# Reshaping a Minibinder for FliS

Our target was the flagellar secretion chaperone FliS from Hydrogenibacillus.

Target sequence: MYGGAMQYRMNQVLTAPPEELVLLLYDAAIKSGRQAVRAIAERDFAAANDRLIHMQEVLAALIRGLDLERPPARELYQLYDFMTRHLIAANLKKDAQNVQDVLALLEDLRETWAQAIRLARAEGAADRAAAPDDRRA

Starting binder: MSDEEKSKRFKDILERNGYDENSPEYQELVEGFASFLKMAKKNSFKFTEKERKKAFKIIYGVDPDDLEDED

Predicted structure:
Amino acid sequence: MYGGAMQYRMNQVLTAPPEELVLLLYDAAIKSGRQAVRAIAERDFAAANDRLIHMQEVLAALIRGLDLERPPARELYQLYDFMTRHLIAANLKKDAQNVQDVLALLEDLRETWAQAIRLARAEGAADRAAAPDDRRA
Amino acid sequence: MSDEEKSKRFKDILERNGYDENSPEYQELVEGFASFLKMAKKNSFKFTEKERKKAFKIIYGVDPDDLEDED
Repeated sequence: MYGGAMQYRMNQVLTAPPEELVLLLYDAAIKSGRQAVRAIAERDFAAANDRLIHMQEVLAALIRGLDLERPPARELYQLYDFMTRHLIAANLKKDAQNVQDVLALLEDLRETWAQAIRLARAEGAADRAAAPDDRRA
Repeated sequence: MSDEEKSKRFKDILERNGYDENSPEYQELVEGFASFLKMAKKNSFKFTEKERKKAFKIIYGVDPDDLEDED
């Protein structure tokens, strides 16, 4: 049963619109960032290192997914590169504030993407609903 | 949070980390962030199947090839 559920998730990732995959990647980075902050507070620096490296892997996946010919991909590249450098510094210093800074930015980016998706879906649903048999002007 | 509030938070982060508000680096980062907030509705991403499989492993911690071996 778990194999079937995980296979379903894999099929969804393979077919999801790019913006949905981006949200999943943001969620993974945010979860790891919260875990890193907790690990630093507990002085578990091996766990902190592992979670910070995972955040960098997520940012690398986001960078690989960018279409640099389509704005604002180049601006996003600069932001993800900044976040990656900031996380490397956070890991060297074991500084929770630097991780919290990246978390705040990731949460703002996620909120912006989630809102854009919700608005696009509401427009699509409104367009379908606005074409019933009885249209009112 | 409004776009203005998000931008203010980003500026505060940069300033706490020693970025000079008059420097080109500060201005490029702030303008890039503002541009993203304005243009988030555009599709700036495409992912190949290989990249999607790697993303799956990153997100769920499971090698997608292990799922195919369950048969």

All the structures and effects we will discuss came from a structural model, so take them as plausible predictions that have not been checked by experiment.

## 1. R9Y

We began in the binder's first helix with R9Y. The arginine lay against target A104 and formed a salt bridge with target D108.

This mutant was predicted to bind far more weakly, so the starting design remained our baseline, the best design so far. Tyrosine still touched A104 but lost the salt bridge. That loss need not have been the cause; a bulky, rigid ring may simply have suited the spot poorly.

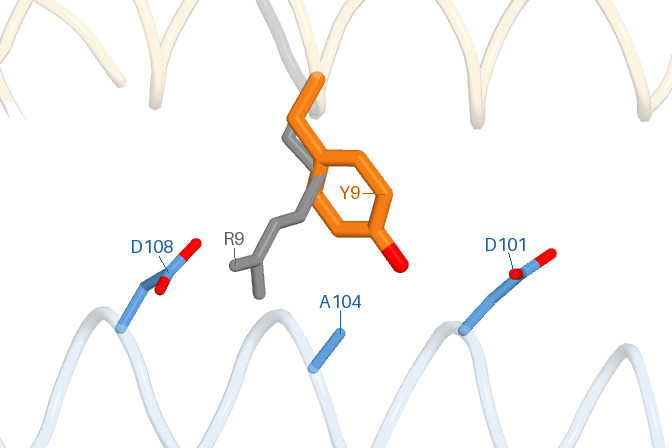
R9Y, with the old side chain in gray, the new one in orange, and target D101, A104 and D108 in blue. Here and below, any dashes link polar atoms that lie close in one sampled model; a bond that most other predictions lack is treated as absent in the text.

## 2. A40L

In the second helix, A40L enlarged an alanine that only grazed target T112, W113 and A116.

The substitution was computed to be highly unfavorable and was dropped. Leucine brushed target T112, A116 and L119 without settling against them. Perhaps the helix needed a small residue here to sit properly.

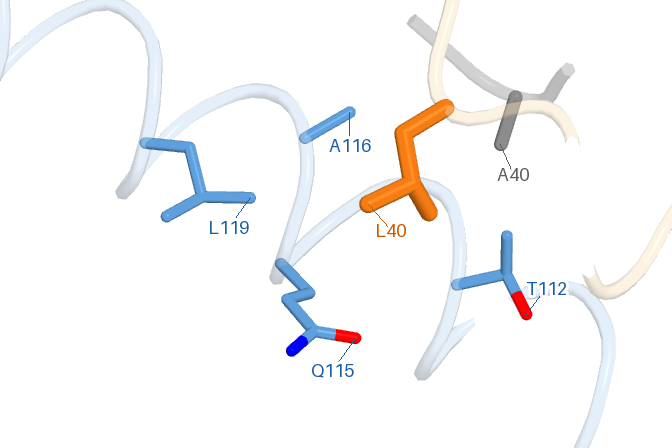
A40L beside target T112, Q115, A116 and L119.

## 3. I59L

Over in the third helix, I59L changed an isoleucine that rested on target L24 and L25.

Predicted binding hardly moved, and the baseline stood. Leucine reached the same partners, which suggested that this greasy patch accepted either branching pattern.

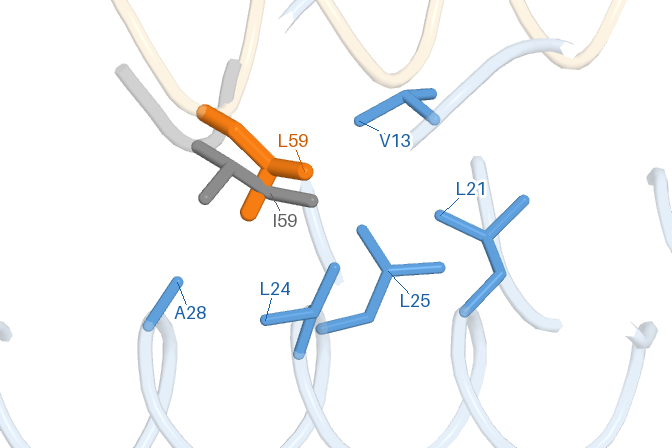
I59L among target V13, L21, L24, L25 and A28.

## 4. L67Y

L67Y took us to the binder's tail, where leucine contacted target M6, Q7 and M10.

By the score, the mutant was level with the baseline, and it was not kept. Tyrosine held on to M6 alone, so the other contacts probably mattered little, or were offset by gains elsewhere.

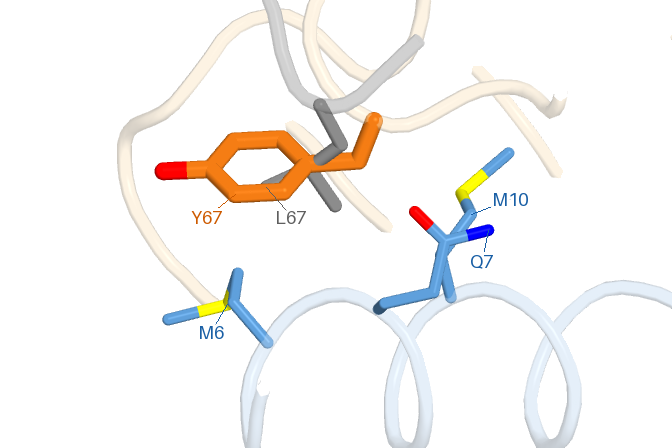
L67Y next to target M6, Q7 and M10.

## 5. F45Q

Now consider the loop between the binder's second and third helices. F45Q replaced a phenylalanine nestled among target V22, L62, G65, L66, L76, Y80 and W113.

The substitution was predicted to impair binding, so phenylalanine stayed. Glutamine reached only V22 and W113. A polar amide was presumably a poor stand-in for a nonpolar ring in so hydrophobic a pocket.

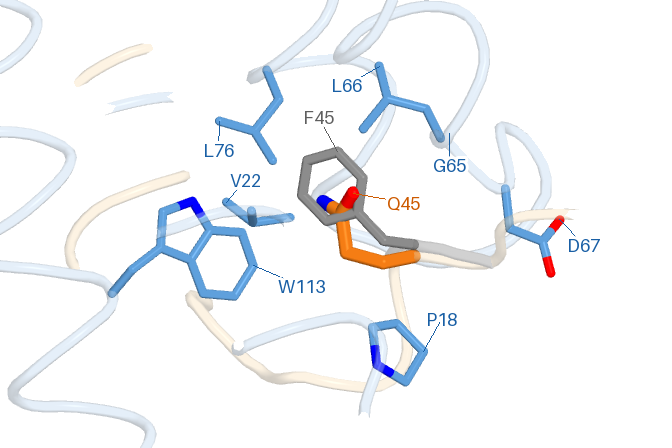
F45Q with target P18, V22, G65, L66, D67, L76 and W113.

## 6. N17V+K46S

N17V+K46S changed two sites at once. In the first helix, binder N17 touched target H86 and hydrogen-bonded to target D101. In the loop, binder K46 leaned on target D67 and shared a backbone hydrogen bond with target G65.

The pair was predicted to bind more tightly and became the baseline. Valine kept the H86 contact, serine kept the backbone bond, and binder Y19 gained a hydrogen bond to target R85. Neither old side chain seemed essential, but we could not credit either substitution alone.

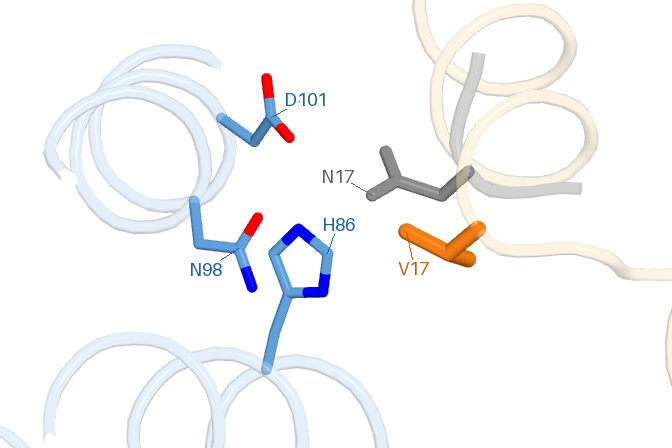
N17V near target H86, N98 and D101.

## 7. M39N

Late in the second helix, M39N exchanged a methionine that sat against target P72.

This mutant was superior by the score, and we carried it forward. Yet asparagine made no lasting contact with the target, so the contacts did not explain the gain. Possibly a small polar group was more comfortable at the rim of the interface.

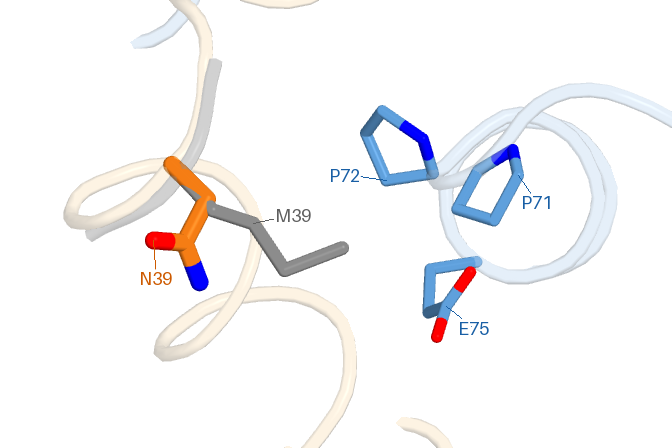
M39N alongside target P71, P72 and E75.

## 8. Y19D+F45T

Y19D+F45T removed two aromatic loop residues. Binder Y19 touched target F82 and hydrogen-bonded to target R85, while binder F45 filled the pocket around target V22, L62 and W113.

Binding was predicted to be much weaker, and both substitutions were discarded. Neither new residue held a stable contact, and the binder shifted on the target, with its first helix losing contacts to target A104, D108 and E111. Either ring, or both, may have helped fix its position.

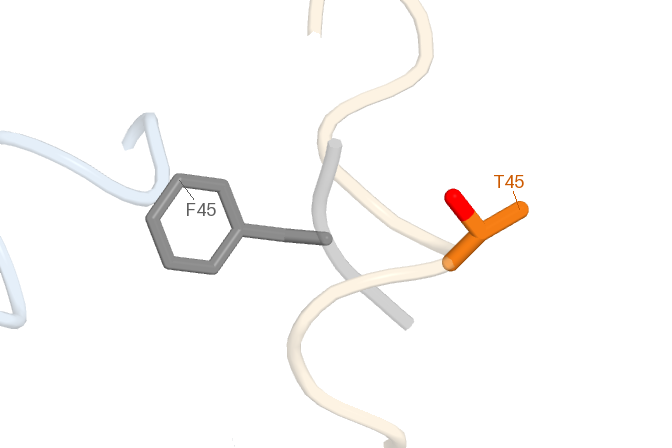
F45T, with the old binder superimposed on the new pose and no target residue near enough to draw.

## 9. N43L

Just past the second helix, N43L replaced a loop asparagine whose link to the target was a backbone hydrogen bond with R70.

The substitution was computed to be favorable and joined the baseline. Leucine tucked against target P72, A73 and W113. Notice that W113 also lined the pocket for binder F45: leucine likely extended that hydrophobic cluster, covering surface that asparagine had left unused.

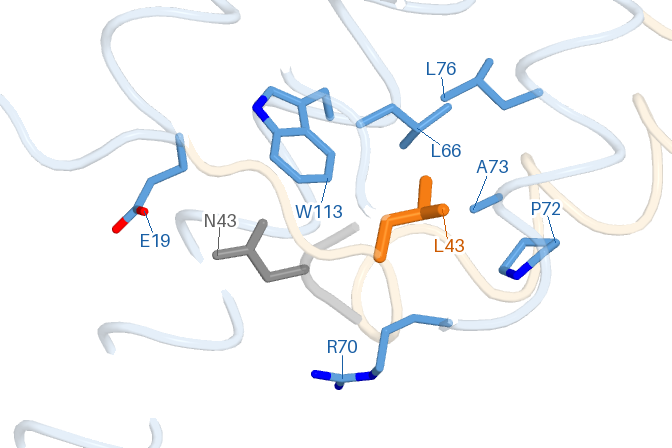
N43L amid target E19, L66, R70, P72, A73, L76 and W113.

## 10. R9N

R9N brought us back to the first-helix arginine, which still touched target A104 and paired with target D108.

The change was computed to be roughly neutral, and arginine stayed. Asparagine had no steady partner on the target, so the salt bridge appeared dispensable, at least in this baseline. That pointed to the tyrosine itself as the likelier trouble in R9Y.

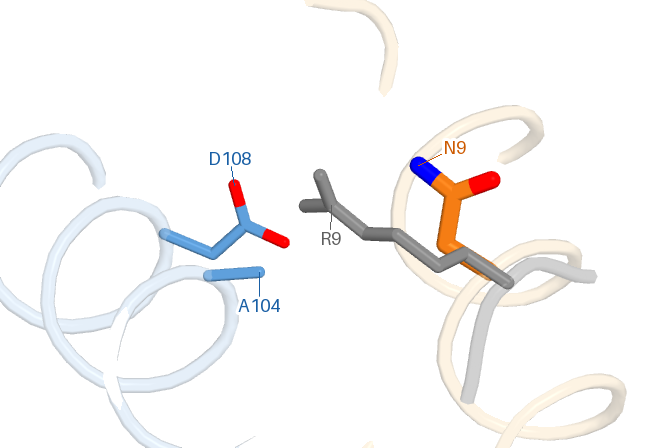
R9N opposite target A104 and D108.

## 11. F36M+S46N

F36M+S46N altered a second-helix phenylalanine lying on target L76, L109 and T112, along with the loop serine bonded to the backbone of target G65.

The mutant was neither superior nor inferior by the score, and we left it behind. Methionine met the same residues as the ring, and asparagine preserved the bond. Unless opposing effects cancelled, a flexible hydrophobic chain sufficed at binder position 36, and the backbone did the work at 46.

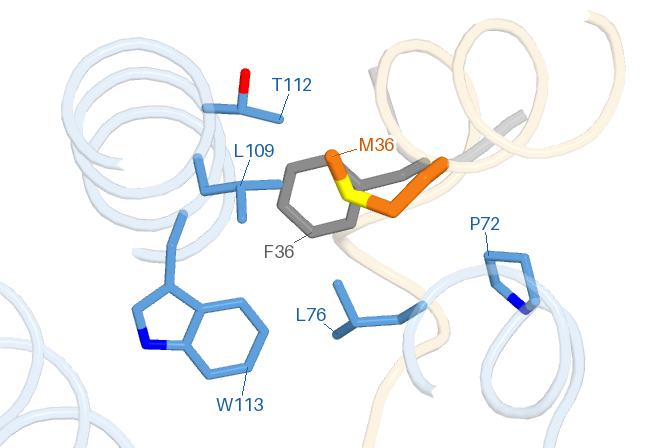
F36M with target P72, L76, L109, T112 and W113.

## 12. S44K

In the same loop, S44K replaced a serine that touched target R70 and hydrogen-bonded, backbone to backbone, with target D67.

Predicted binding was essentially unchanged, as was our baseline. Lysine retained both interactions, although it brought a positive charge near R70. Its flexibility and the surrounding water may have softened the repulsion.

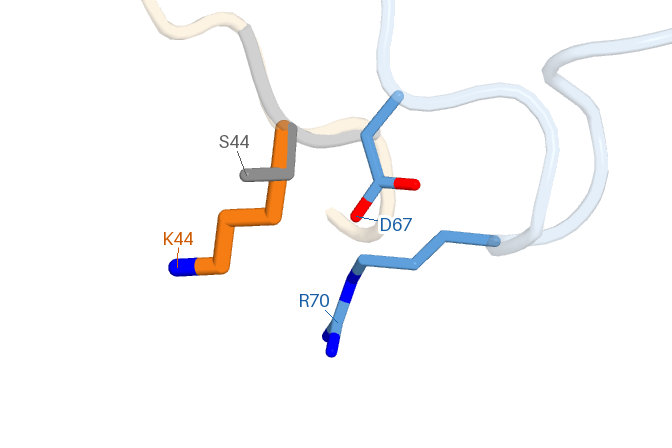
S44K beside target D67 and R70.

## 13. I13N+F56Y

I13N+F56Y involved the first and third helices. Binder I13 contacted target D101, and binder F56 lay across target M6, R9, M10 and V13.

Together they were predicted to impair binding, and neither was retained. Both new residues kept those partners, and tyrosine even added a hydrogen bond to the backbone of target M6. Partly burying a polar group at either site may have cost more than that bond returned.

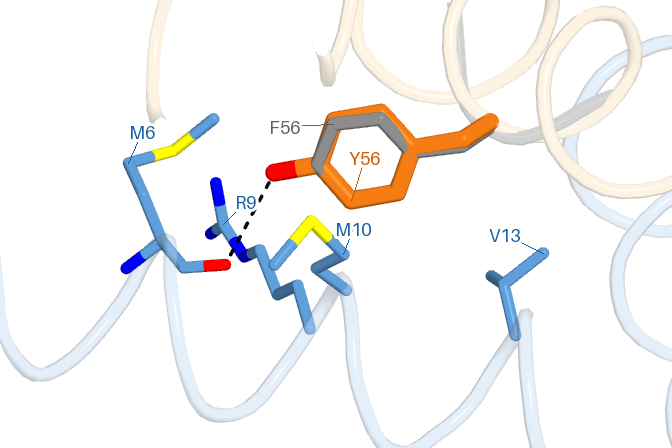
F56Y against target M6, R9, M10 and V13.

## 14. R9W+F45L

With R9W+F45L, the binder exchanged both its arginine beside target A104 and D108 and its phenylalanine among target V22, L62, G65, L66 and W113.

The result was far inferior by the score and was set aside. Tryptophan lay on target A104, L105 and D108. Leucine touched target P18, E19, V22 and W113 but missed the rest of the pocket, and binder S44 lost its backbone bond to target D67. An underfilled pocket, a bulky ring at binder position 9, or both could have been responsible.

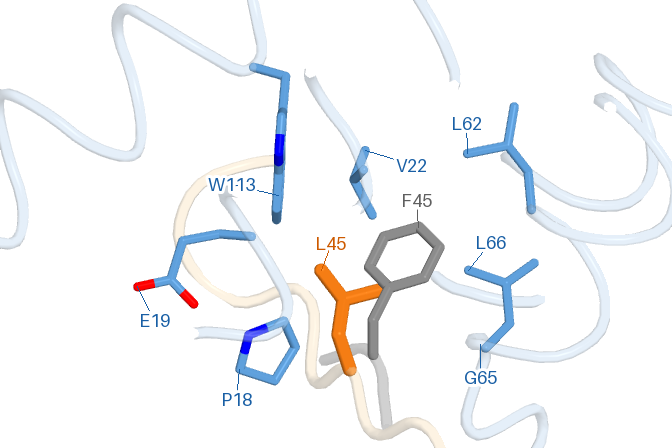
F45L among target P18, E19, V22, L62, G65, L66 and W113.

## 15. E68D

Out in the tail, E68D shortened a glutamate that had no persistent contact with the target.

The computed effect was negligible, so the baseline held. Aspartate found no partner either, and keeping the same charge in an unengaged spot probably changed little.

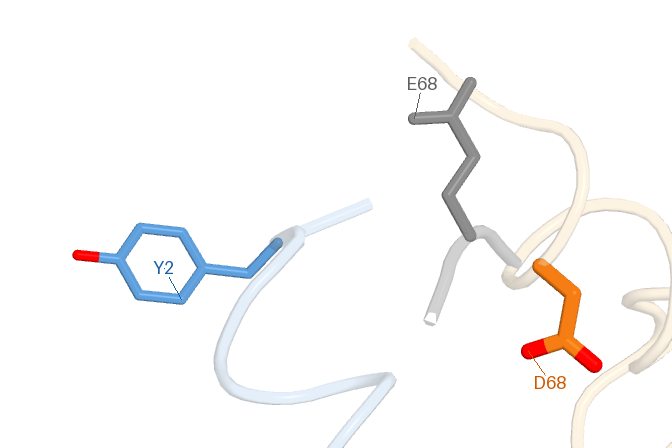
E68D with target Y2.

## 16. R16Q+E28Y

R16Q+E28Y removed two charges. Binder R16, in the first helix, touched target Q97 and formed a salt bridge with target D101; binder E28, in the second, only skimmed target Q78.

This combination was computed to be unfavorable and went no further. Glutamine scarcely reached Q97, and tyrosine remained at the fringe of Q78. The lost salt bridge was a plausible cause, though neither substitution was tested alone.

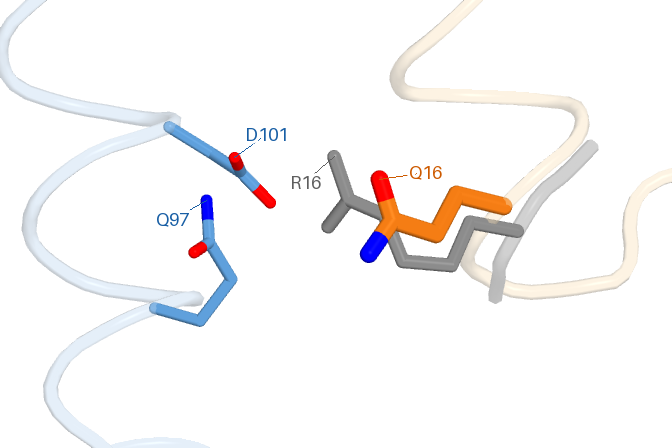
R16Q near target Q97 and D101.

## 17. R52K

R52K replaced a third-helix arginine that rested on target L14 and hydrogen-bonded to the backbone of target V13 and A16.

The mutant was predicted to bind about as tightly as the baseline and was not adopted. Lysine still touched target L14 and now bonded to its backbone instead. Apparently either positive side chain could engage this stretch.

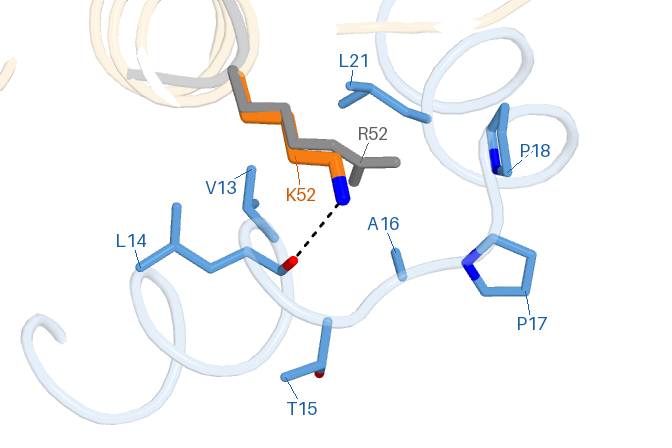
R52K alongside target V13, L14, T15, A16, P17, P18 and L21.

## 18. D69H

D69H changed a tail aspartate with no regular partner on the target.

By the score it made little difference, and aspartate remained. Histidine was equally unattached, consistent with this position lying outside the interface.

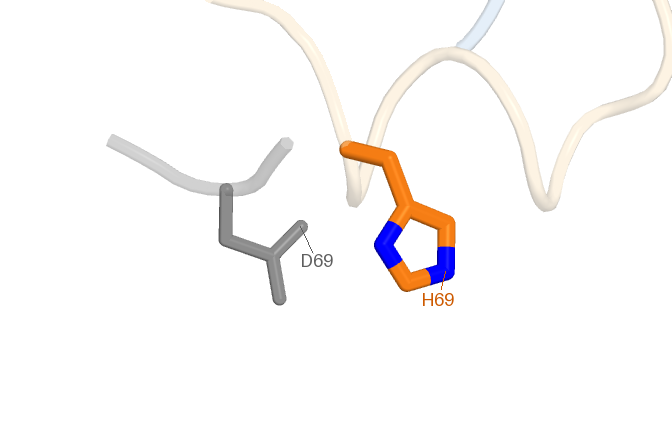
D69H, with the old binder overlaid on the new pose and no target residue close enough to show.

## 19. F45H+E70N

F45H+E70N changed the phenylalanine enclosed by target V22, L62, G65, L66 and W113, plus a tail glutamate with no stable target contact.

The pair was predicted to impair binding severely and was rejected. Histidine stayed in the pocket and hydrogen-bonded to target Y80 but lost W113, while binder L43 let go of target P72 and A73. Asparagine merely grazed target M1. Given F45Q, the smaller, more polar ring was the likelier culprit, although this mutant could not isolate it.

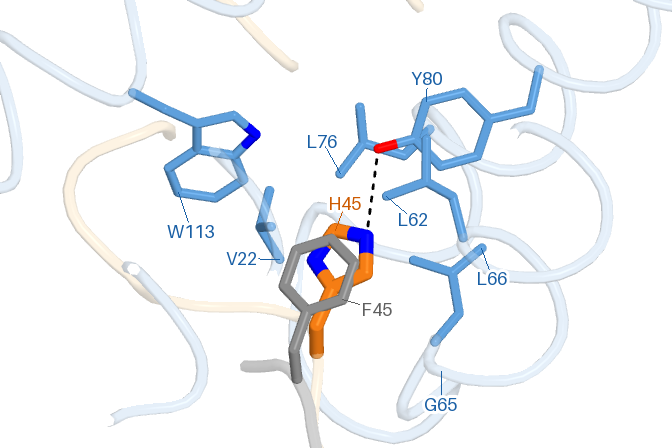
F45H amid target V22, L62, G65, L66, L76, Y80 and W113.

## What FliS wanted from a binder

The best design was the baseline established by mutant 9. It carried N17V+M39N+N43L+K46S, had a confidently modelled interface, and was predicted to bind far more tightly than the start.

Final binder: MSDEEKSKRFKDILERVGYDENSPEYQELVEGFASFLKNAKKLSFSFTEKERKKAFKIIYGVDPDDLEDED

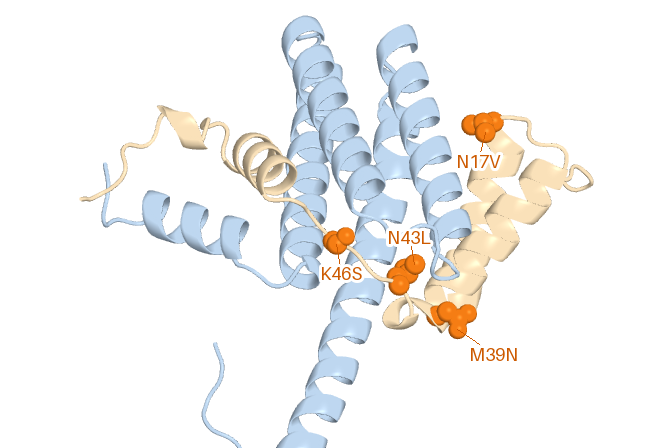
The whole final complex, with the target in pale blue, the binder in pale orange, and side chains that differ from the start as orange spheres.

So what should we take away? Above all, the predictions favored a hydrophobic anchor in the binder's loop: F45 in the pocket formed by target V22, L62, L66 and W113, with L43 beside it. Binder positions 44 and 46 supplied backbone hydrogen bonds and tolerated other polar side chains.

Around that anchor, the binder's helices covered largely nonpolar surface. Binder F10 and F33 lay on target L79 and L105, and binder F47 on target L21 and L25, though none of these was varied. Binder positions 36 and 59 accepted other hydrophobic residues, 52 accepted lysine or arginine, and 39 did better with asparagine than methionine. Paired substitutions gave more tentative support to V17 and S46, and to keeping I13, R16, Y19 and F56 in the binder. Single changes in its tail offered no predicted gain.

The predictions argued against smaller or more polar residues at binder position 45, a large aromatic ring at 9, and added bulk at 40. They also cautioned against trusting a new hydrogen bond for its own sake: on this target, they tended to favor nonpolar side chains that fitted their surroundings.